Designing a minibinder against an alphaproteobacterial methyltransferase

Our starting design was a 70-residue minibinder that laid a helix and two strands against the sheet and adjoining loops of its target, a methyltransferase type 12 domain-containing protein from Alphaproteobacteria. The structures were modeled, so every effect on binding is a prediction, not a measurement.

Target sequence: MREPKAMAPARIKWALELLQIEKSSNVFEIGCGSGIAAQRICPVLGRGSYLGIDRSPAAIKASIARNANYVKAGRAFFIENTFNAEDREPALFDRILAVNVNAFWSGDGAEVIDVRRLMHRQSLFAQVYEPPEAAQRAKIARILKKRLAPHFSNVTTKLHTIAGVALLGVVATGESPKPA

Starting design: MSEGELLFEAGNRDGKLRIYRDPADPDVVVVEITYYNAAGRRRTVENRLPIEQARRSSDVIEVAFKLARR

Predicted starting complex, target first:
Amino acid sequence: MREPKAMAPARIKWALELLQIEKSSNVFEIGCGSGIAAQRICPVLGRGSYLGIDRSPAAIKASIARNANYVKAGRAFFIENTFNAEDREPALFDRILAVNVNAFWSGDGAEVIDVRRLMHRQSLFAQVYEPPEAAQRAKIARILKKRLAPHFSNVTTKLHTIAGVALLGVVATGESPKPA
Amino acid sequence: MSEGELLFEAGNRDGKLRIYRDPADPDVVVVEITYYNAAGRRRTVENRLPIEQARRSSDVIEVAFKLARR
């Protein structure tokens, strides 16, 4: 299968590697943008489904247009809203992705709790960042590691440069530590 | 426009999930979510999919509805 070269940024290609998607995976993307990741996730899915959320009406319209065949097949769903999740939501998603969603590190970190609510014990949360300056990766990694550690037993940060593009990957798995 | 047979409905004035048969294709259902987004604007999202796929995706559809209305 052949994708247009200009439409597959390094950050999206690497995000798919970090996600380790299986055919049965239910995948949730926070900040799905114009659906470039969805277009590459959906072909891997067999009986699993993709859900994307983005606050931008234009982004959601573009996502639906880009992924029209997967939307018609019931493989992909897109929602225009800000992301939050209430207590006692089903722990449905095997894989959660956020690419360049700065709220996870620049805000107060409340979104991490919302992500945790949608995950089960074997789920994986992956984040990928392409900051304007490569030096920002270390700061973002430190903040995210500190914010994720109370909620996940395993947090890995990875610095990667692909064809001159400086990327940060953050992968969180495992059950939250129990308070004493 | 007419819709086919209503198969499922849940929710209230703040958000509603409806699933009904496509009148043009009996093997297809429409999953319709109507809600108010964070900006207070009314939105409707419609997915047309095979009925067997809707059954397999029922949990994802439910979470999509919950995230949409909240």

The binder's helix supplied the nonpolar surface. Its V60, I61, V63, A64 and L67 covered a target patch that included F28, L51, F77, I79, L92 and F93. The polar side centered on target E80, whose backbone was hydrogen-bonded to binder Y35 and whose side chain met binder N37 and R43. Farther along, the binder's fourth strand ran past the target's turn around G74. Each trial modified the best design so far, the incumbent, and was compared with it. All substitutions were in the binder.

1. We began with L49M, in the fourth strand, where leucine rested against target G74. The variant came out ahead in the prediction and became the incumbent. Methionine kept that contact and also reached target F77, probably because its longer, unbranched chain could extend to the aromatic ring.

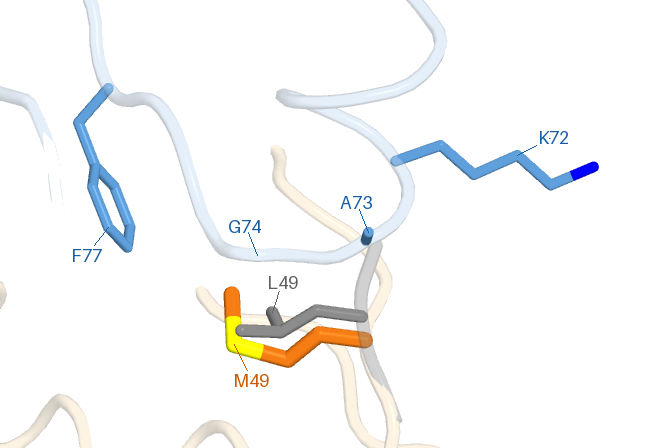
L49M, with the old side chain in gray, the new one in orange, and target K72, A73, G74 and F77 in blue. Dashes in these pictures mark polar contacts in a single prediction; only those that persist from model to model count as bonds in the text.

2. Next came V60T+R70T. V60 sat among target N26, S49, F77 and L92, while the terminal R70 formed a salt bridge with target D87. The pair was far inferior by the score, and the binder could not be placed reliably. Burying a hydroxyl or losing the charge pair could have been responsible.

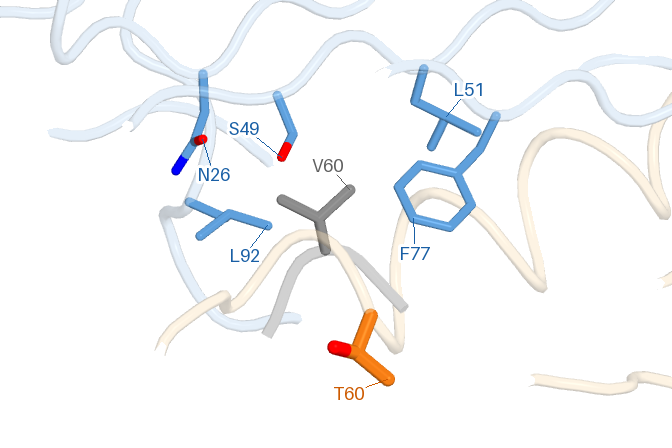
V60T laid onto the earlier pose, with target N26, S49, L51, F77 and L92.

3. L67N changed a helix residue that touched target F28 and F83 and bonded through its backbone to target N81. It came out far behind in the prediction. No dependable pose emerged, but a polar amide was presumably a poor replacement for leucine beside aromatic rings.

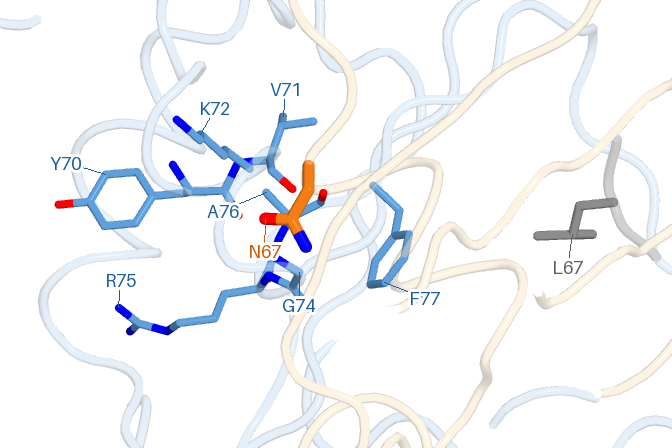
L67N superimposed on the earlier pose, with target residues including V71, G74 and F77.

4. In P50M+R70S, the fourth-strand proline had only grazed target A73, and the arginine had paired with target D87. By the score, this variant was far inferior, and its placement was uncertain. Proline may have held the backbone in shape, or the salt bridge may have mattered; the trial could not separate them.

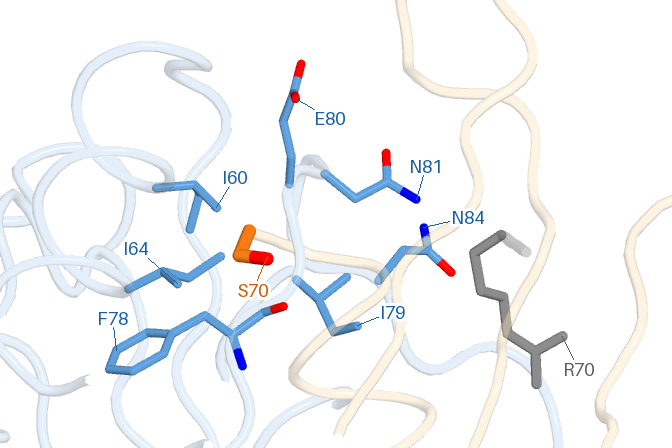
R70S laid onto the earlier pose, with target I79, E80, N81 and N84.

5. M49F+R70M replaced the methionine lying against target G74 and F77, along with the arginine that met target D87. The prediction put it far behind, without a trustworthy pose. A rigid ring might not have fitted where methionine could bend, although the missing charge was another possible cause.

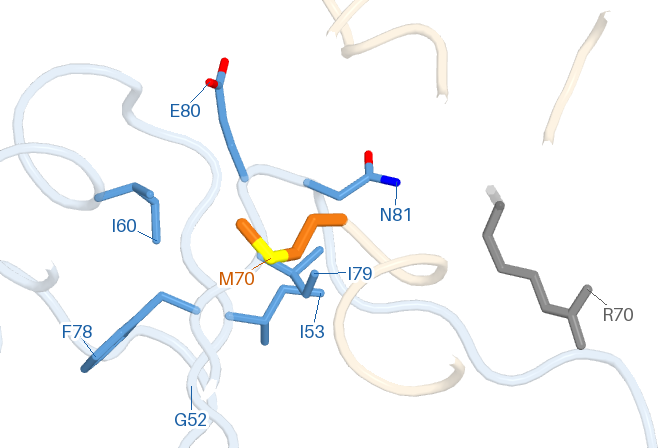
R70M overlaid on the earlier pose, with target I53, F78, I79, E80 and N81.

6. N47Q lengthened a fourth-strand residue that hydrogen-bonded to the backbone of target A76 and leaned on target F77. This came out far ahead in the prediction and was carried forward with L49M. Glutamine preserved both contacts while also touching target V71 and bonding to its backbone. The extra methylene apparently let the amide bridge the target's helix end and the neighboring strand.

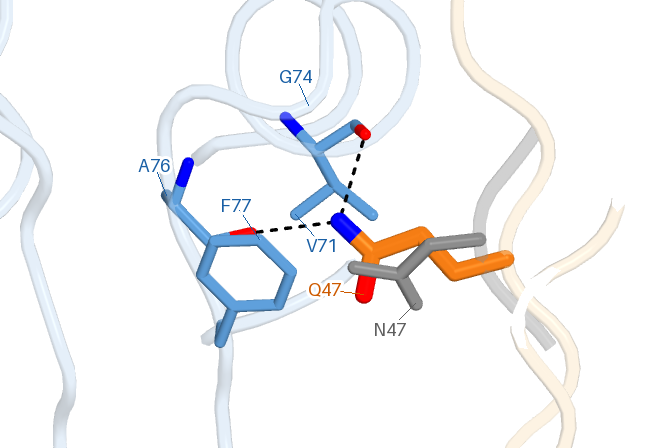
N47Q beside target V71, G74, A76 and F77.

7. V28M altered a third-strand position that had no persistent contact with the target. The result was about level by the score, so the incumbent stayed. Methionine found no steady partner either, which likely explained the indifference.

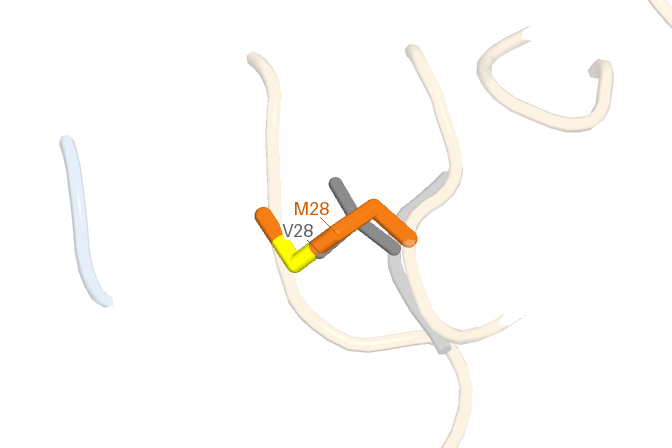
V28M, with no target residue near enough to draw.

8. With S57H we returned to the helix, where serine hydrogen-bonded to target S49 and touched target F77. The variant was inferior by the score. Histidine lay against target G48, S49 and F77 but lacked the hydrogen bond, and binder Q53 lost its hold on target G74. Binder R56 and R70 picked up contacts with target R47 and N81, respectively, but these seemingly did not compensate for putting a ring in a small polar site.

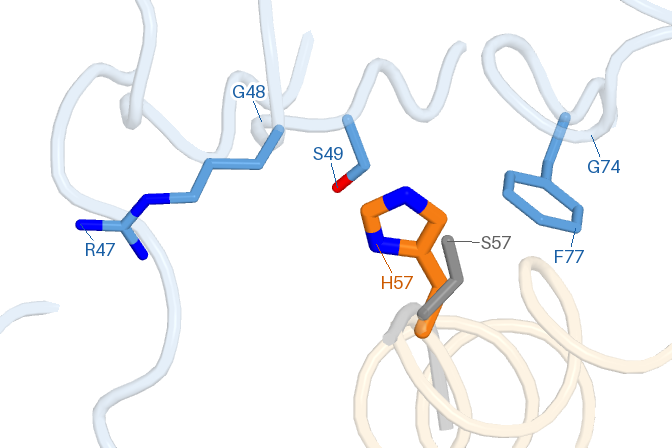
S57H among target R47, G48, S49, G74 and F77.

9. V45I added a carbon to a fourth-strand valine that only brushed target F78 and I79. The prediction was essentially unchanged, and valine was retained. Isoleucine made the same glancing contacts, suggesting that the added bulk filled no useful space.

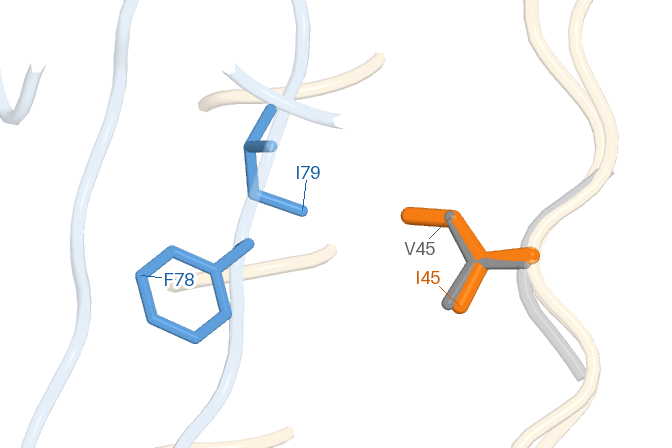
V45I next to target F78 and I79.

10. V28R+Q53A combined changes in the third strand and the helix. V28 had no regular partner, whereas Q53 touched target G74 and hydrogen-bonded to its backbone. The pair proved superior by the score, and both joined the incumbent. Arginine bonded to the backbone of target K72, while alanine just skimmed target A73 and G74. Binder P50 settled against target A73, and binder R56 against target R47, although R56 also approached the like charge of target R75. Arginine's reach or the room left by alanine may have helped, but neither was tested alone.

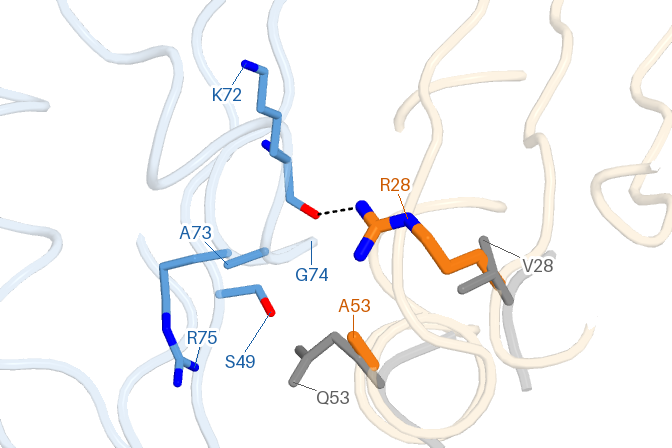
V28R+Q53A with target S49, K72, A73, G74 and R75.

11. Q47Y+A53H exchanged the glutamine bridging the backbones of target V71 and A76, and the alanine lying lightly by target A73 and G74. It fell far behind in the prediction and gave no reliable arrangement of the complex. Tyrosine probably could not reproduce the amide's bonds, and histidine may have crowded the target's turn; either could have contributed.

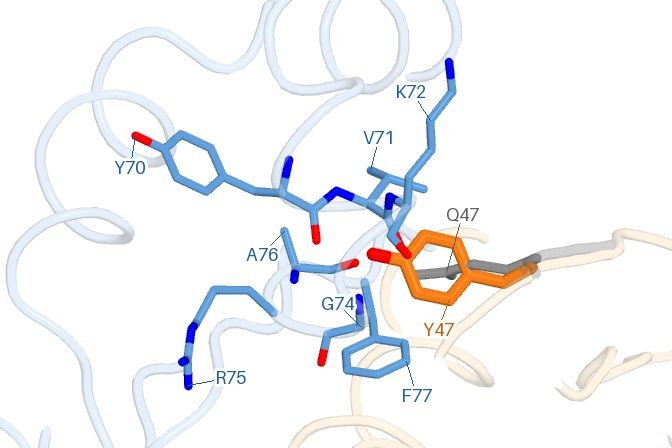
Q47Y laid onto the earlier pose, with target V71, K72, A76 and F77.

12. Y35I replaced the third-strand tyrosine that hydrogen-bonded to the backbone of target E80. This one came out behind in the prediction. Isoleucine made no lasting contact, binder N37 and A38 lost their bonds to target E80 and N81, and binder A64 parted from target I79. The long tyrosine and its hydroxyl thus appeared to steady that whole edge of the interface.

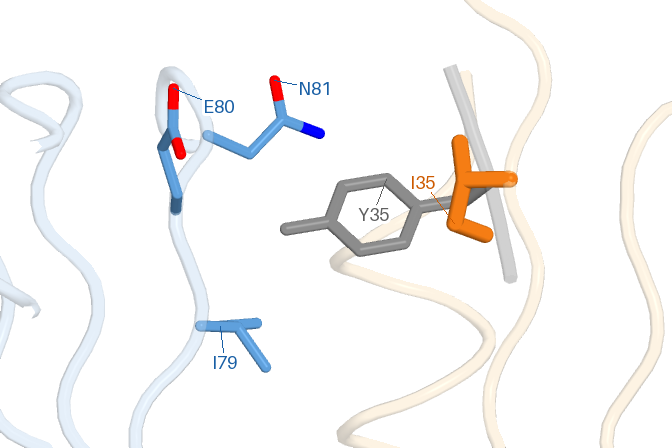
Y35I near target I79, E80 and N81.

13. S57W revisited the helix serine, which now bonded to target S49 and the backbone of target G74 while touching target F77. By the score, it was inferior. Tryptophan bonded to the backbones of target R47 and G48 and spread over G48, S49, G74 and R75, but gave up serine's bonds and the F77 contact. As with histidine, broader coverage seemed to be worth less than a small, well-placed hydroxyl.

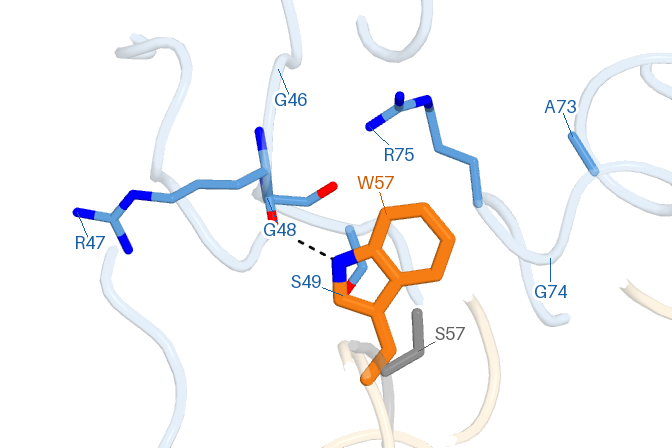
S57W with target R47, G48, S49, G74 and R75.

14. V60H changed only the helix valine nestled among target N26, S49, F77 and L92. It came out far behind in the prediction. Histidine touched just S49 and F93 on the target, and binder S57 slipped off target F77. The site apparently preferred a compact hydrocarbon, a reading also consistent with the earlier variant containing threonine.

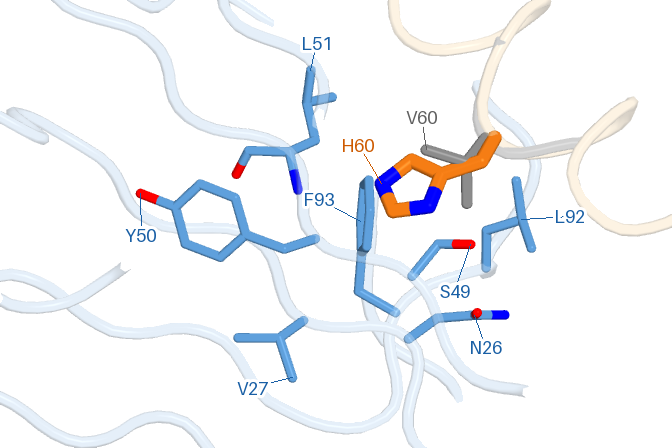
V60H among target N26, S49, L51, L92 and F93.

15. R70M was now tried alone, at a point when arginine only flanked target N81 and N84 loosely. It finished roughly even in the prediction and was not kept. Methionine lay on target N84, A85 and E86, while binder L67 lost target F83, perhaps an even trade. That cast suspicion on M49F in trial 5, though only tentatively, since R70 had still held a salt bridge then.

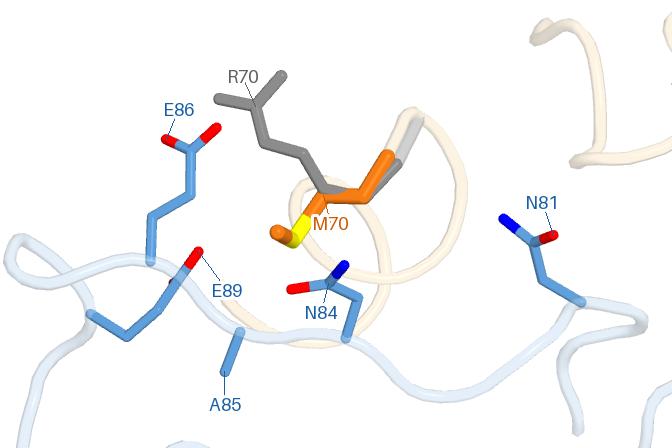
R70M beside target N81, N84, A85, E86 and E89.

16. I61M+L67T altered two helix residues: I61 touched target F77, and L67 fitted against target F28, F83 and A85. The variant was far inferior by the score. Methionine still met F77, but threonine retained only the backbone bond to target N81. Binder S57 also lost its hydrogen bonds, and binder V60 lost target L92. Given L67N, removing leucine was the likelier cause, although I61M was never isolated.

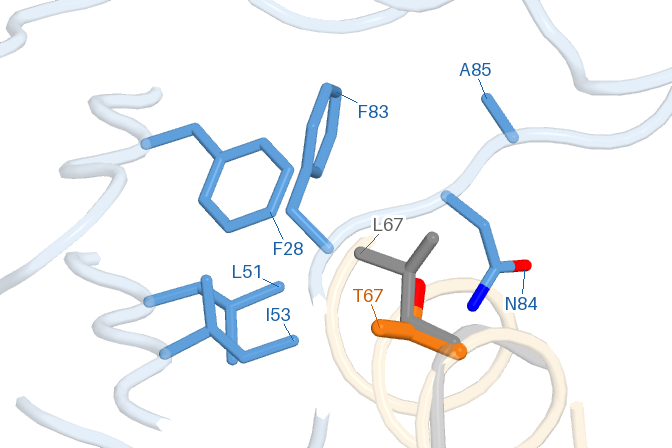
L67T with target F28, L51, I53, F83, N84 and A85.

17. A24D put a negative charge in a binder loop that had no sustained target contact. The score hardly moved, and the incumbent stood. Aspartate also stayed clear of the target, presumably facing solvent.

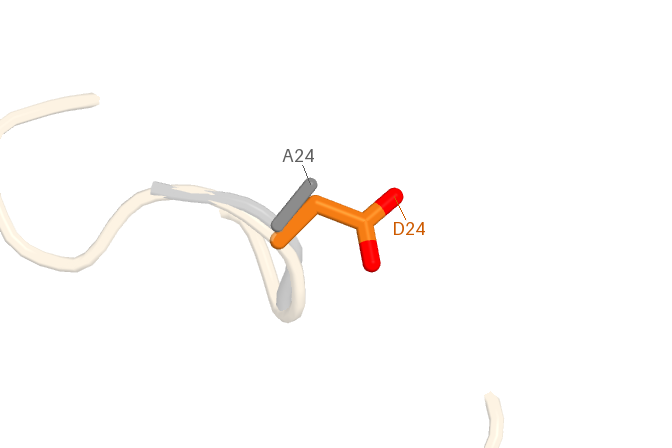
A24D, with no target residue within drawing distance.

18. R48E reversed the charge of a fourth-strand residue at the fringe of target V71 and K72. It about tied in the prediction and was not adopted. Glutamate remained just as peripheral, apparently too loosely placed to profit from the lysine's opposite charge.

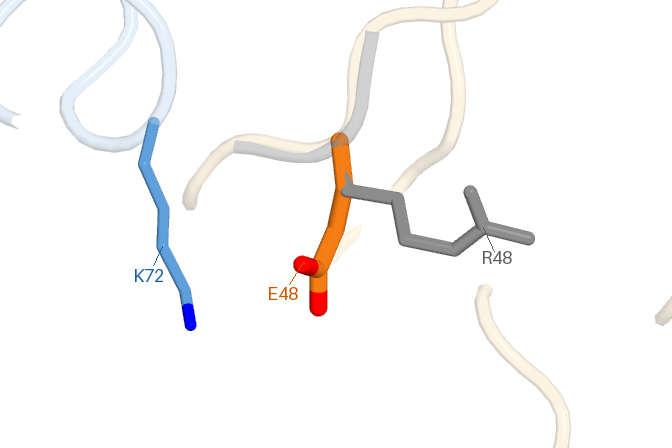
R48E near target K72.

The best design overall was the incumbent from trial 10, carrying V28R+N47Q+L49M+Q53A. It came out far ahead of the starting design in the prediction, with a confidently modeled interface.

Final design: MSEGELLFEAGNRDGKLRIYRDPADPDRVVVEITYYNAAGRRRTVEQRMPIEAARRSSDVIEVAFKLARR

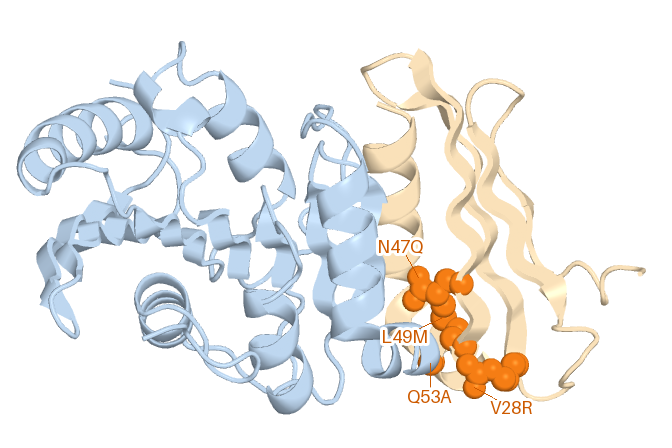
The final complex, with the target in pale blue, the binder in pale orange, and the side chains of V28R+N47Q+L49M+Q53A as orange spheres.

So what did this target want from a binder? The predictions favored a nonpolar helix face, with compact valine at binder position 60 against target F77 and L92, and leucine at 67 against target F28 and F83. Every variant with a polar residue at either position fell far behind. Flexible methionine at binder position 49 extended the coverage of target F77.

Around that core, the predictions favored side chains able to reach the target's exposed backbone. Binder Q47, bridging target V71 and A76, gave the clearest gain. Binder Y35 at target E80 and the small S57 at target S49 and G74 were worth preserving, and binder R28 and A53 helped as a pair.

The predictions argued against bulky rings at binder position 57 and against trading Y35 for a shorter hydrocarbon. Rings at 47, 49 or 53 and the loss of P50 were also suspect, though seen only in combinations. Single substitutions at binder positions 24, 45, 48 and 70 made little difference, so the modeled advantage lay in keeping the core nonpolar and fitting hydrogen bonds around its rim.